The target is an HTH arsR-type domain-containing protein from Actinomycetota.

Target sequence: MARPATVTDEPVALSDRELVARVFRTLGEARRLSIVEMLLERGEMSQSDLFRELGIPQSRASEHLQCLVWCGFLEVERRGKRLHYRIADPRTKTLLHLAYQFLRENQAAIGSCRTLDALPD

Starting minibinder: NNNQIVRFKGLEVTVERLRNLFFTQLDMVIMKVEREQRRRAAERERTLGPEEAERLNRADDRELDRMIAEREREFARFLQRLIEEQ

Computed backbone of the complex, before any changes:
């Protein structure tokens, strides 16, 4: 079995700081955040439900799901021909909760940050 | 054992993580095959009698079942080999 397209054959040794940054980057992508939020709200969903709700090509949705599964945010269960995704780690909800609390107090500043405007999405 | 740790290409990962990845990749393949089958079913509906169209659609469904079973067996063999190498 091949590793997902998002994982290299020769991983570079990364510091804890770099790994933590990757945790935030994983959830800091709009489609991946939407997937996590939908699953927190609804419990579990199929890939077809997820990609339809996101309005993106299936291949793009699959790449996001592979990333979230590999990083440990999601798990998947097969039910017949259907595969269902759900949150694997309840700390995911805690992370989002804290992020929204931070946002509530800083919304205007975060929305106007020119450094973040320059970053690719 | 889903909590069992195996070494895969220099990484120590749980069997559960590998199984989750396998299923995610399988899901992508199933959805692609089902999309093509729907295209063929629509074409058959326009060009064939209903009994012949239904027969061919059922054959497609059986072929998808066979493909899924083959991939699951391949994953099972891969996983067993990985565990034995520990």

All the structures and binding effects here are computed rather than measured, and the predictions could be mistaken.

The first candidate is Q25T, in the binder's first helix, where Q25 hydrogen-bonds to the backbone of the target's A2. It is likely on par with the starting design. The shorter threonine gives up that bond and only grazes the target's Q66, while the binder's E72 picks up packing against the target's R78. The bond to A2 seems dispensable, but with no overall gain, Q25 stays.

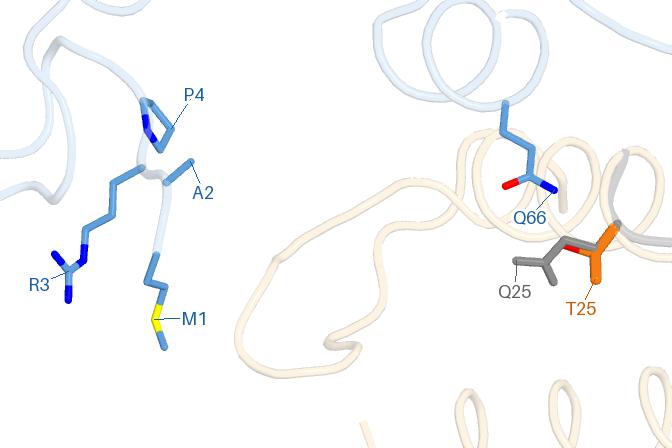
Q25T near the target's A2 and Q66, with the old side chain in gray, the new one in orange and target residues in blue. Each close-up shows one of several predicted models, with close polar atoms joined by dashes; the discussion ignores those that don't recur across predictions.

L18A shortens a leucine in the same helix that just brushes the target's M1 and W70. By the model's reckoning, this variant is a weaker binder than the starting design, and it has no reliable bound pose. Such light contacts hardly explain the loss. The leucine may also support the binder's own fold, which alanine would do less well.

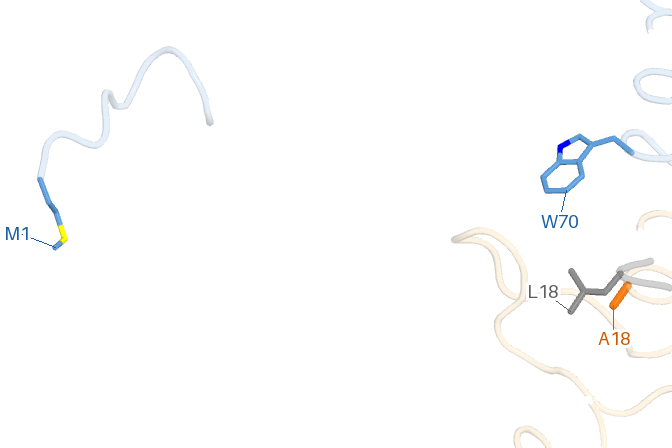
L18A beside the target's M1 and W70.

N20E changes a first-helix asparagine that rests against the target's E75 and hydrogen-bonds to the backbone of V76. Predicted binding deteriorates, and the model cannot place the variant with confidence. Glutamate is longer than asparagine and cannot donate a hydrogen bond, so it may fit poorly against this strand of the target, with its extra reach perhaps bringing its charge too near E75.

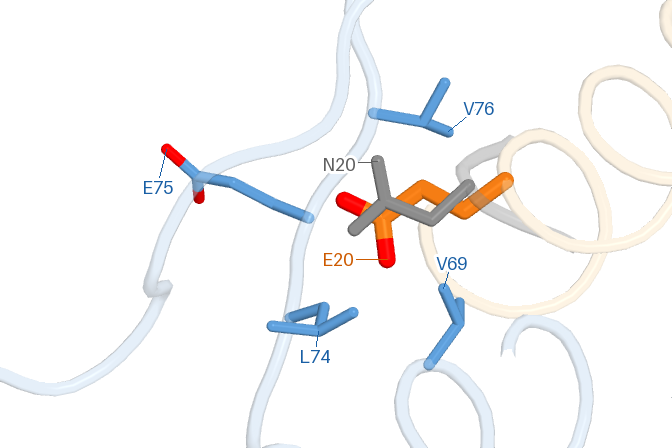
N20E with the target's E75 and V76.

The next candidate pairs T24L with R35S, both in the first helix. T24 nestles against the target's L65, Q66 and Y85, and R35 hydrogen-bonds to the target's Q58. With these mutations, the binder may well hold the target less tightly, and no dependable pose emerges. Leucine could crowd the space that threonine fills, and serine is probably too short to reach Q58. Either change, or both, could be responsible.

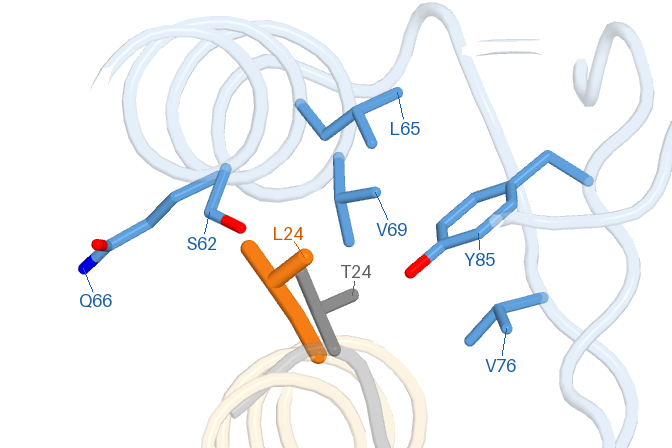
T24L among the target's L65, Q66 and Y85.

M31K replaces a first-helix methionine that lies against the target's Q47, S48, F51 and Q58. The result is likely a poorer binder than the starting design, with an uncertain pose. Lysine is about as long and flexible as methionine, but it ends in a charge. A patch built from an aromatic ring and neutral polar groups probably offers that charge little in exchange for the water it must shed.

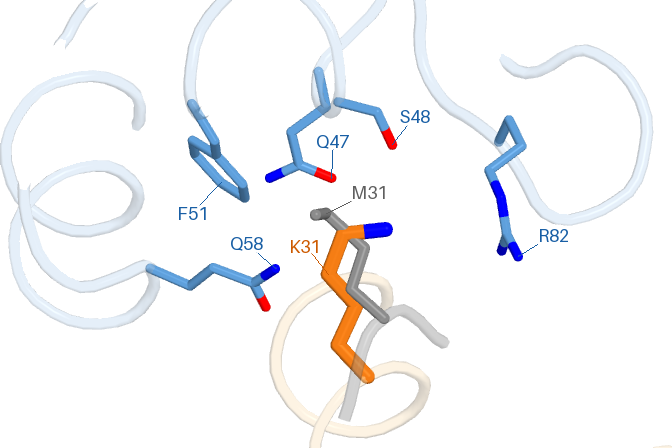
M31K with the target's Q47, S48, F51 and Q58.

D27, also in the binder's first helix, hydrogen-bonds to the target's Q47 and Y85 and packs against Q47 and L83. The model rates D27N as weaker than the starting design and finds no convincing pose for it. The two side chains are almost the same shape, which points to chemistry as the cause. Asparagine removes the negative charge and swaps an oxygen that accepts hydrogen bonds for a group that donates them.

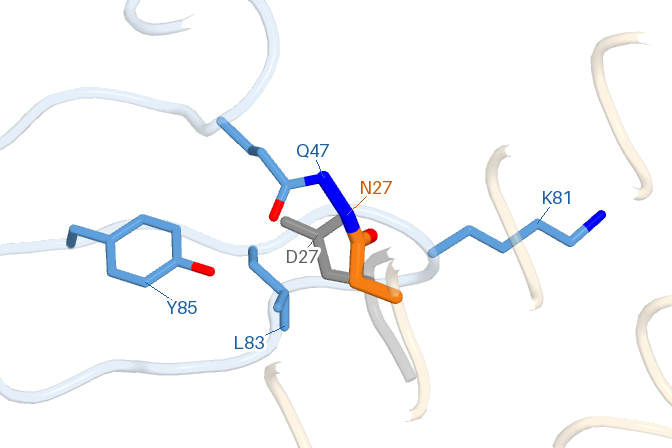
D27N with the target's Q47, L83 and Y85.

N20D and F23Q come together, about a helical turn apart. The binder's N20 contacts the target's E75 and the V76 backbone, while F23 leans on the target's V76, R78 and L83. Predicted binding improves, making this the best design so far, and both mutations carry forward.

D20 now packs against V76. Q23 still touches R78 and L83, and adds hydrogen bonding to R78, including a backbone-mediated bond. Elsewhere, the binder's L21 and Q25 engage the target's Q66, while the D27 bond to Y85, the M31 contact with F51 and the E72 salt bridge to R78 drop out. Glutamine may suit the polar surroundings of R78 better than phenylalanine, although neither mutation can be credited alone. A negative charge at position 20 is evidently tolerable in this combination, hinting that length was glutamate's problem.

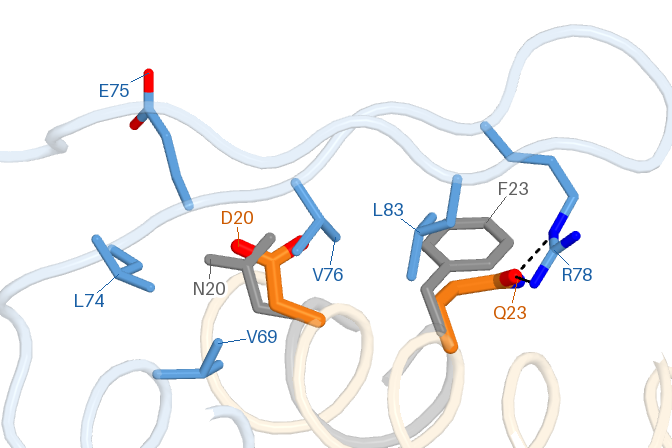
N20D and F23Q with the target's E75, V76, R78 and L83.

M28S trims a first-helix methionine that sits against the target's S59 and S62. With M28S, the binder may well grip the target more tightly, and this becomes the best design so far. S28 hydrogen-bonds to S62 and makes a backbone-mediated bond with Q58. The binder's D27 also regains its bond to Y85, and M31 returns to F51. A small polar side chain probably lets the two helices settle together where methionine held them apart.

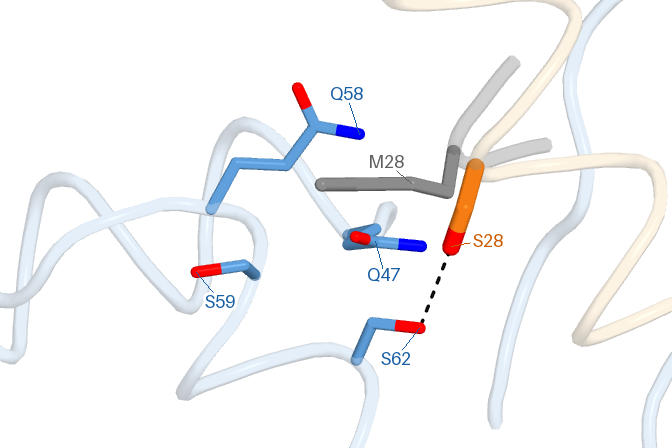
M28S with the target's Q58, S59 and S62.

R17Y alters a first-helix arginine that lies along the target's W70 and hydrogen-bonds to its backbone. It is likely a far poorer binder than the best design so far, and its pose is unresolved. Arginine offers a long, flexible stem for packing and a tip rich in hydrogen-bond donors. A rigid tyrosine ring probably cannot meet the tryptophan and reach its backbone at the same time.

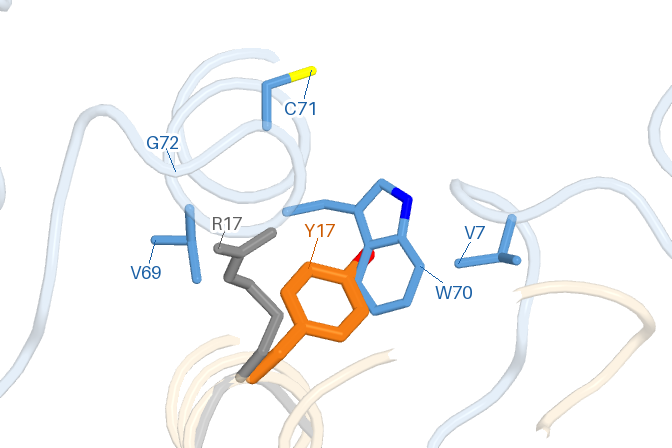
R17Y laid onto the earlier design's pose, near the target's W70.

In the binder's second helix, E72T changes a glutamate that now only skims the target's R78. By the model's reckoning, the variant is weaker than the best design so far. T72 makes no lasting contact with the target. Glutamate may provide useful attraction to R78 even without a steady salt bridge, and threonine is also less comfortable in a helix.

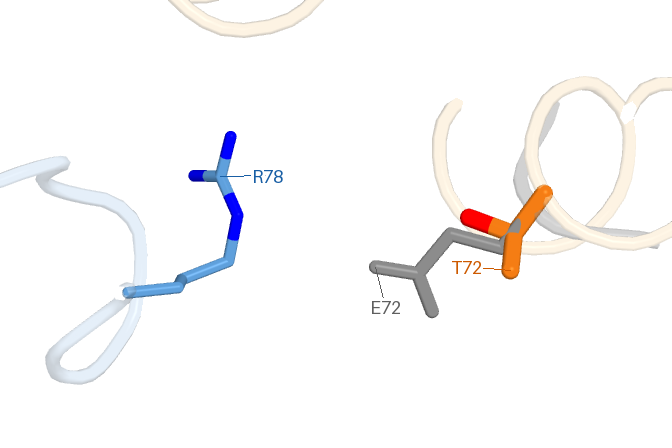
E72T near the target's R78.

R17N returns to the binder arginine that packs on the target's W70 and bonds to its backbone. Computed binding falls far below that of the best design so far, with no trustworthy pose. Asparagine can donate hydrogen bonds, but it is short and uncharged. Taken with the tyrosine result, this suggests that neither bulk nor polarity alone can replace arginine's combination of reach, charge and bonding.

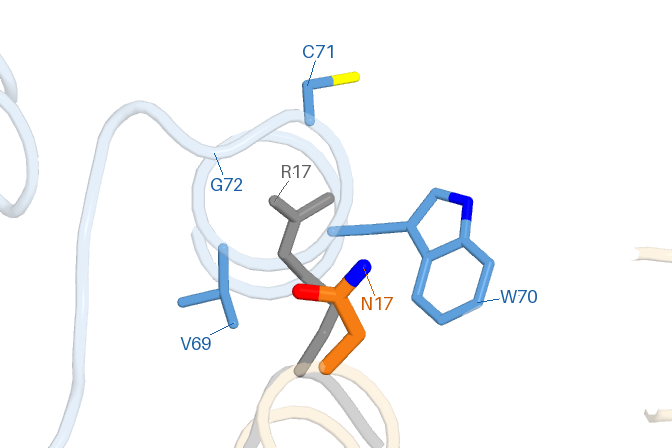
R17N beside the target's W70.

F8R and K9I change neighbors in the binder's first strand and the loop after it. F8 lightly touches the target's V7 and W70, while K9 packs against the target's D9 and forms a salt bridge with it. With this pair, the binder may well bind far less tightly, and the model settles on no clear pose. Isoleucine cannot keep the salt bridge, and arginine puts a charge where a hydrophobic ring may have steadied the binder's fold. This candidate cannot separate the two effects.

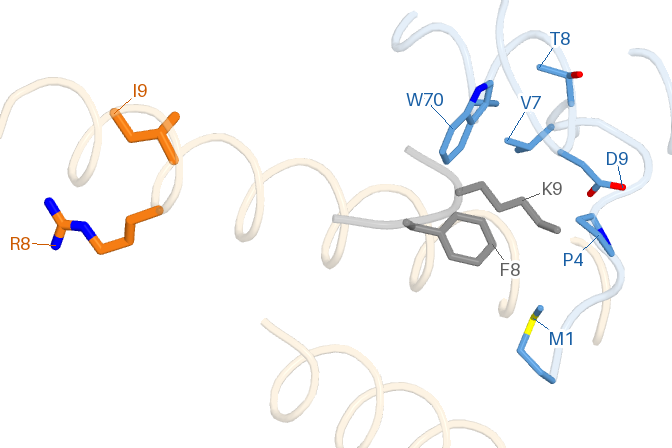
F8R and K9I laid onto the earlier design's pose, near the target's V7, D9 and W70.

T24V exchanges a hydroxyl for a methyl group where the binder's first helix meets the target's L65, Q66 and Y85. It is likely a better binder, and takes over as the best design so far. V24 keeps those contacts and adds the target's V69. Valine has nearly the same shape as threonine, so it probably matches this largely hydrophobic pocket without needing more room. The larger leucine may have overfilled it, though that mutation came with R35S.

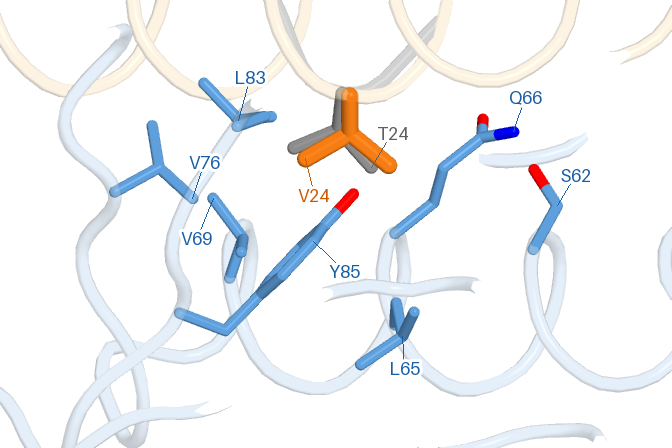
T24V among the target's L65, Q66, V69 and Y85.

K9E reverses the charge of the binder's loop lysine, which pairs with the target's D9, and its companion F22M replaces a first-helix ring that scarcely meets the target's M1. The model considers this variant about as good a binder as the best design so far, and neither mutation is kept. Neither new residue holds a steady target contact. The binder's E72 regains its salt bridge to R78, while S28 loses its backbone-mediated bond with Q58. The bridge to D9 appears expendable, which casts suspicion on F8R in the earlier pair without proving it responsible.

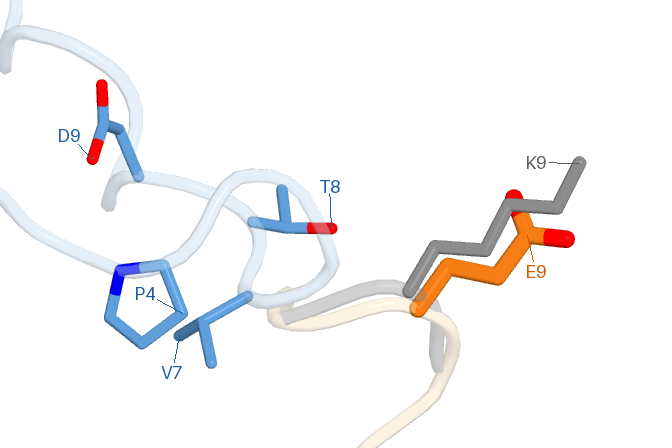
K9E near the target's D9.

L64Y enlarges a second-helix leucine that rests against K81, in a loop of the target. Predicted binding declines relative to the best design so far. Y64 still touches K81, but the binder's D61 loses its salt bridge to that lysine and I68 loses its packing against it. The ring probably nudges K81 out of an arrangement that serves several binder residues at once.

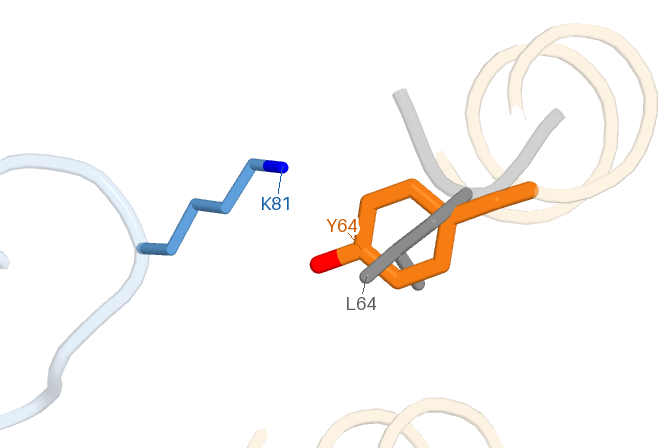
L64Y beside the target's K81.

F22W puts a bigger ring at the first-helix position that grazes the target's M1. With F22W, the binder may well bind just as before, so F22 stays. W22 finds no stable partner on the target. The binder's Q23 gains contact with V76, while L18 slips off W70 and V24 off L65 and V69. Along with the methionine variant, this suggests that position 22 contributes little to the interface.

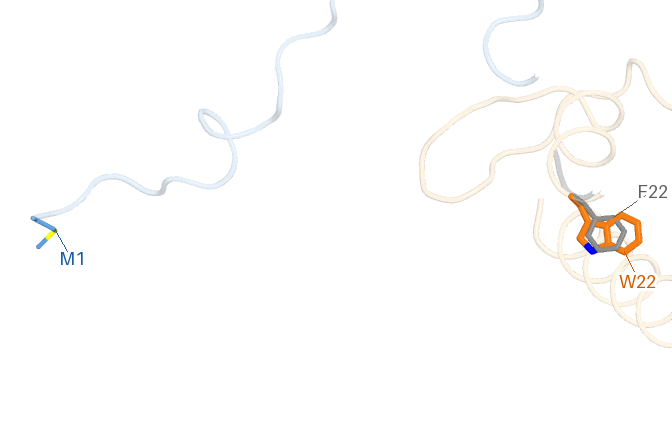
F22W near the target's M1.

S28L replaces the binder serine that hydrogen-bonds with the target's Q58 and S62. It is likely a poorer binder than the best design so far. L28 packs against Q58, S59 and S62, but the hydrogen bonds are gone. Some packing appears elsewhere, including the binder's L11 on W70, while L18 leaves W70, V24 leaves V69 and the K9 salt bridge breaks. Like methionine before it, leucine seems too large and oily for this close, polar approach.

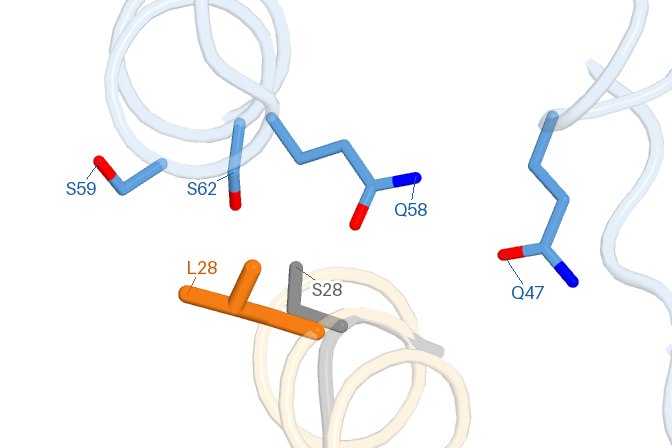
S28L with the target's Q58, S59 and S62.

M31Y brings an aromatic ring to the binder position that touches the target's Q47, S48, F51 and Q58. By the model's reckoning, the variant is a stronger binder, and it is now the best design so far. Y31 concentrates its packing on F51 and Q58, and the binder's D27 gains packing against Q47. S28 trades its earlier bonds for a side-chain hydrogen bond to Q58, and R35 lets go of that residue. A broad, uncharged ring probably complements F51 better than either methionine or lysine.

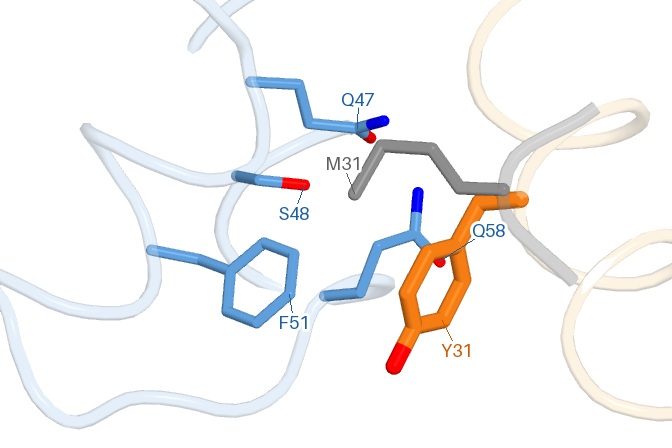
M31Y with the target's Q47, S48, F51 and Q58.

L11V shortens a leucine in the binder's second strand that sits at the fringe of the target's W70. Predicted binding holds steady against the best design so far, and the mutation is not carried forward. V11 packs against W70, but the binder's L18 loses its own contact there and K9 loses its salt bridge to the target's D9. The gain and the losses may simply cancel.

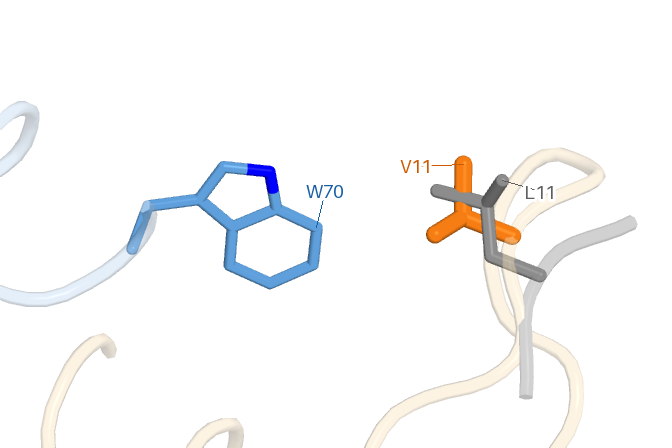
L11V beside the target's W70.

The best design overall carries N20D, F23Q, T24V, M28S and M31Y, all in the first helix. It is predicted to bind far better than the starting design, and its modelled interface is a confident one.

Final sequence: NNNQIVRFKGLEVTVERLRDLFQVQLDSVIYKVEREQRRRAAERERTLGPEEAERLNRADDRELDRMIAEREREFARFLQRLIEEQ

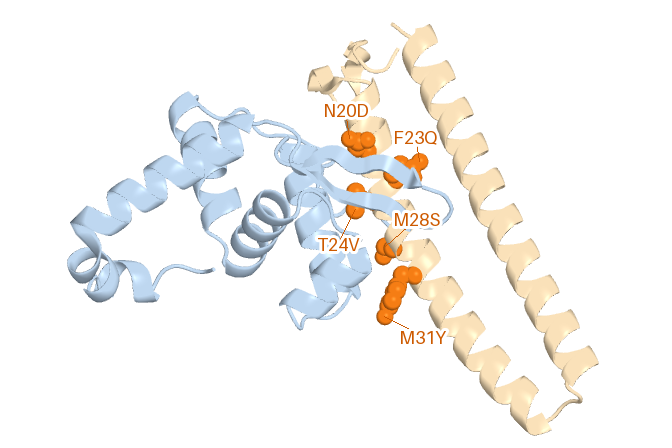
The final complex, with the target in pale blue, the binder in pale orange and the side chains that differ from the start as orange spheres.

Against this target, the predictions favor a binder whose first helix carries most of the interface, with each side chain matched in size and polarity to its own patch. Position 17 wants arginine to engage both the side chain and the backbone of the target's W70, with the binder's V13, L18 and L21 packing around the same tryptophan. Position 24 wants a compact hydrophobic residue such as valine for the pocket formed by the target's L65, Q66, V69 and Y85. Aspartate is preferred at 27, facing Q47 and Y85, a small polar serine at 28, near Q58 and S62, and an aromatic tyrosine at 31, against F51. Aspartate at 20 and glutamine at 23 are favored as a pair along the target's V76 and R78.

On the binder's second helix, the predictions support keeping D61, L64, D65 and I68 around the target's K81, and glutamate at 72 near R78. Positions 11, 22 and 25 look more forgiving. The changes to avoid are replacing R17, cutting L18 down to alanine, putting glutamate at 20, neutralizing D27, and placing a large hydrophobic side chain at 28, lysine at 31 or tyrosine at 64. The pairs F8R with K9I and T24L with R35S are also disfavored.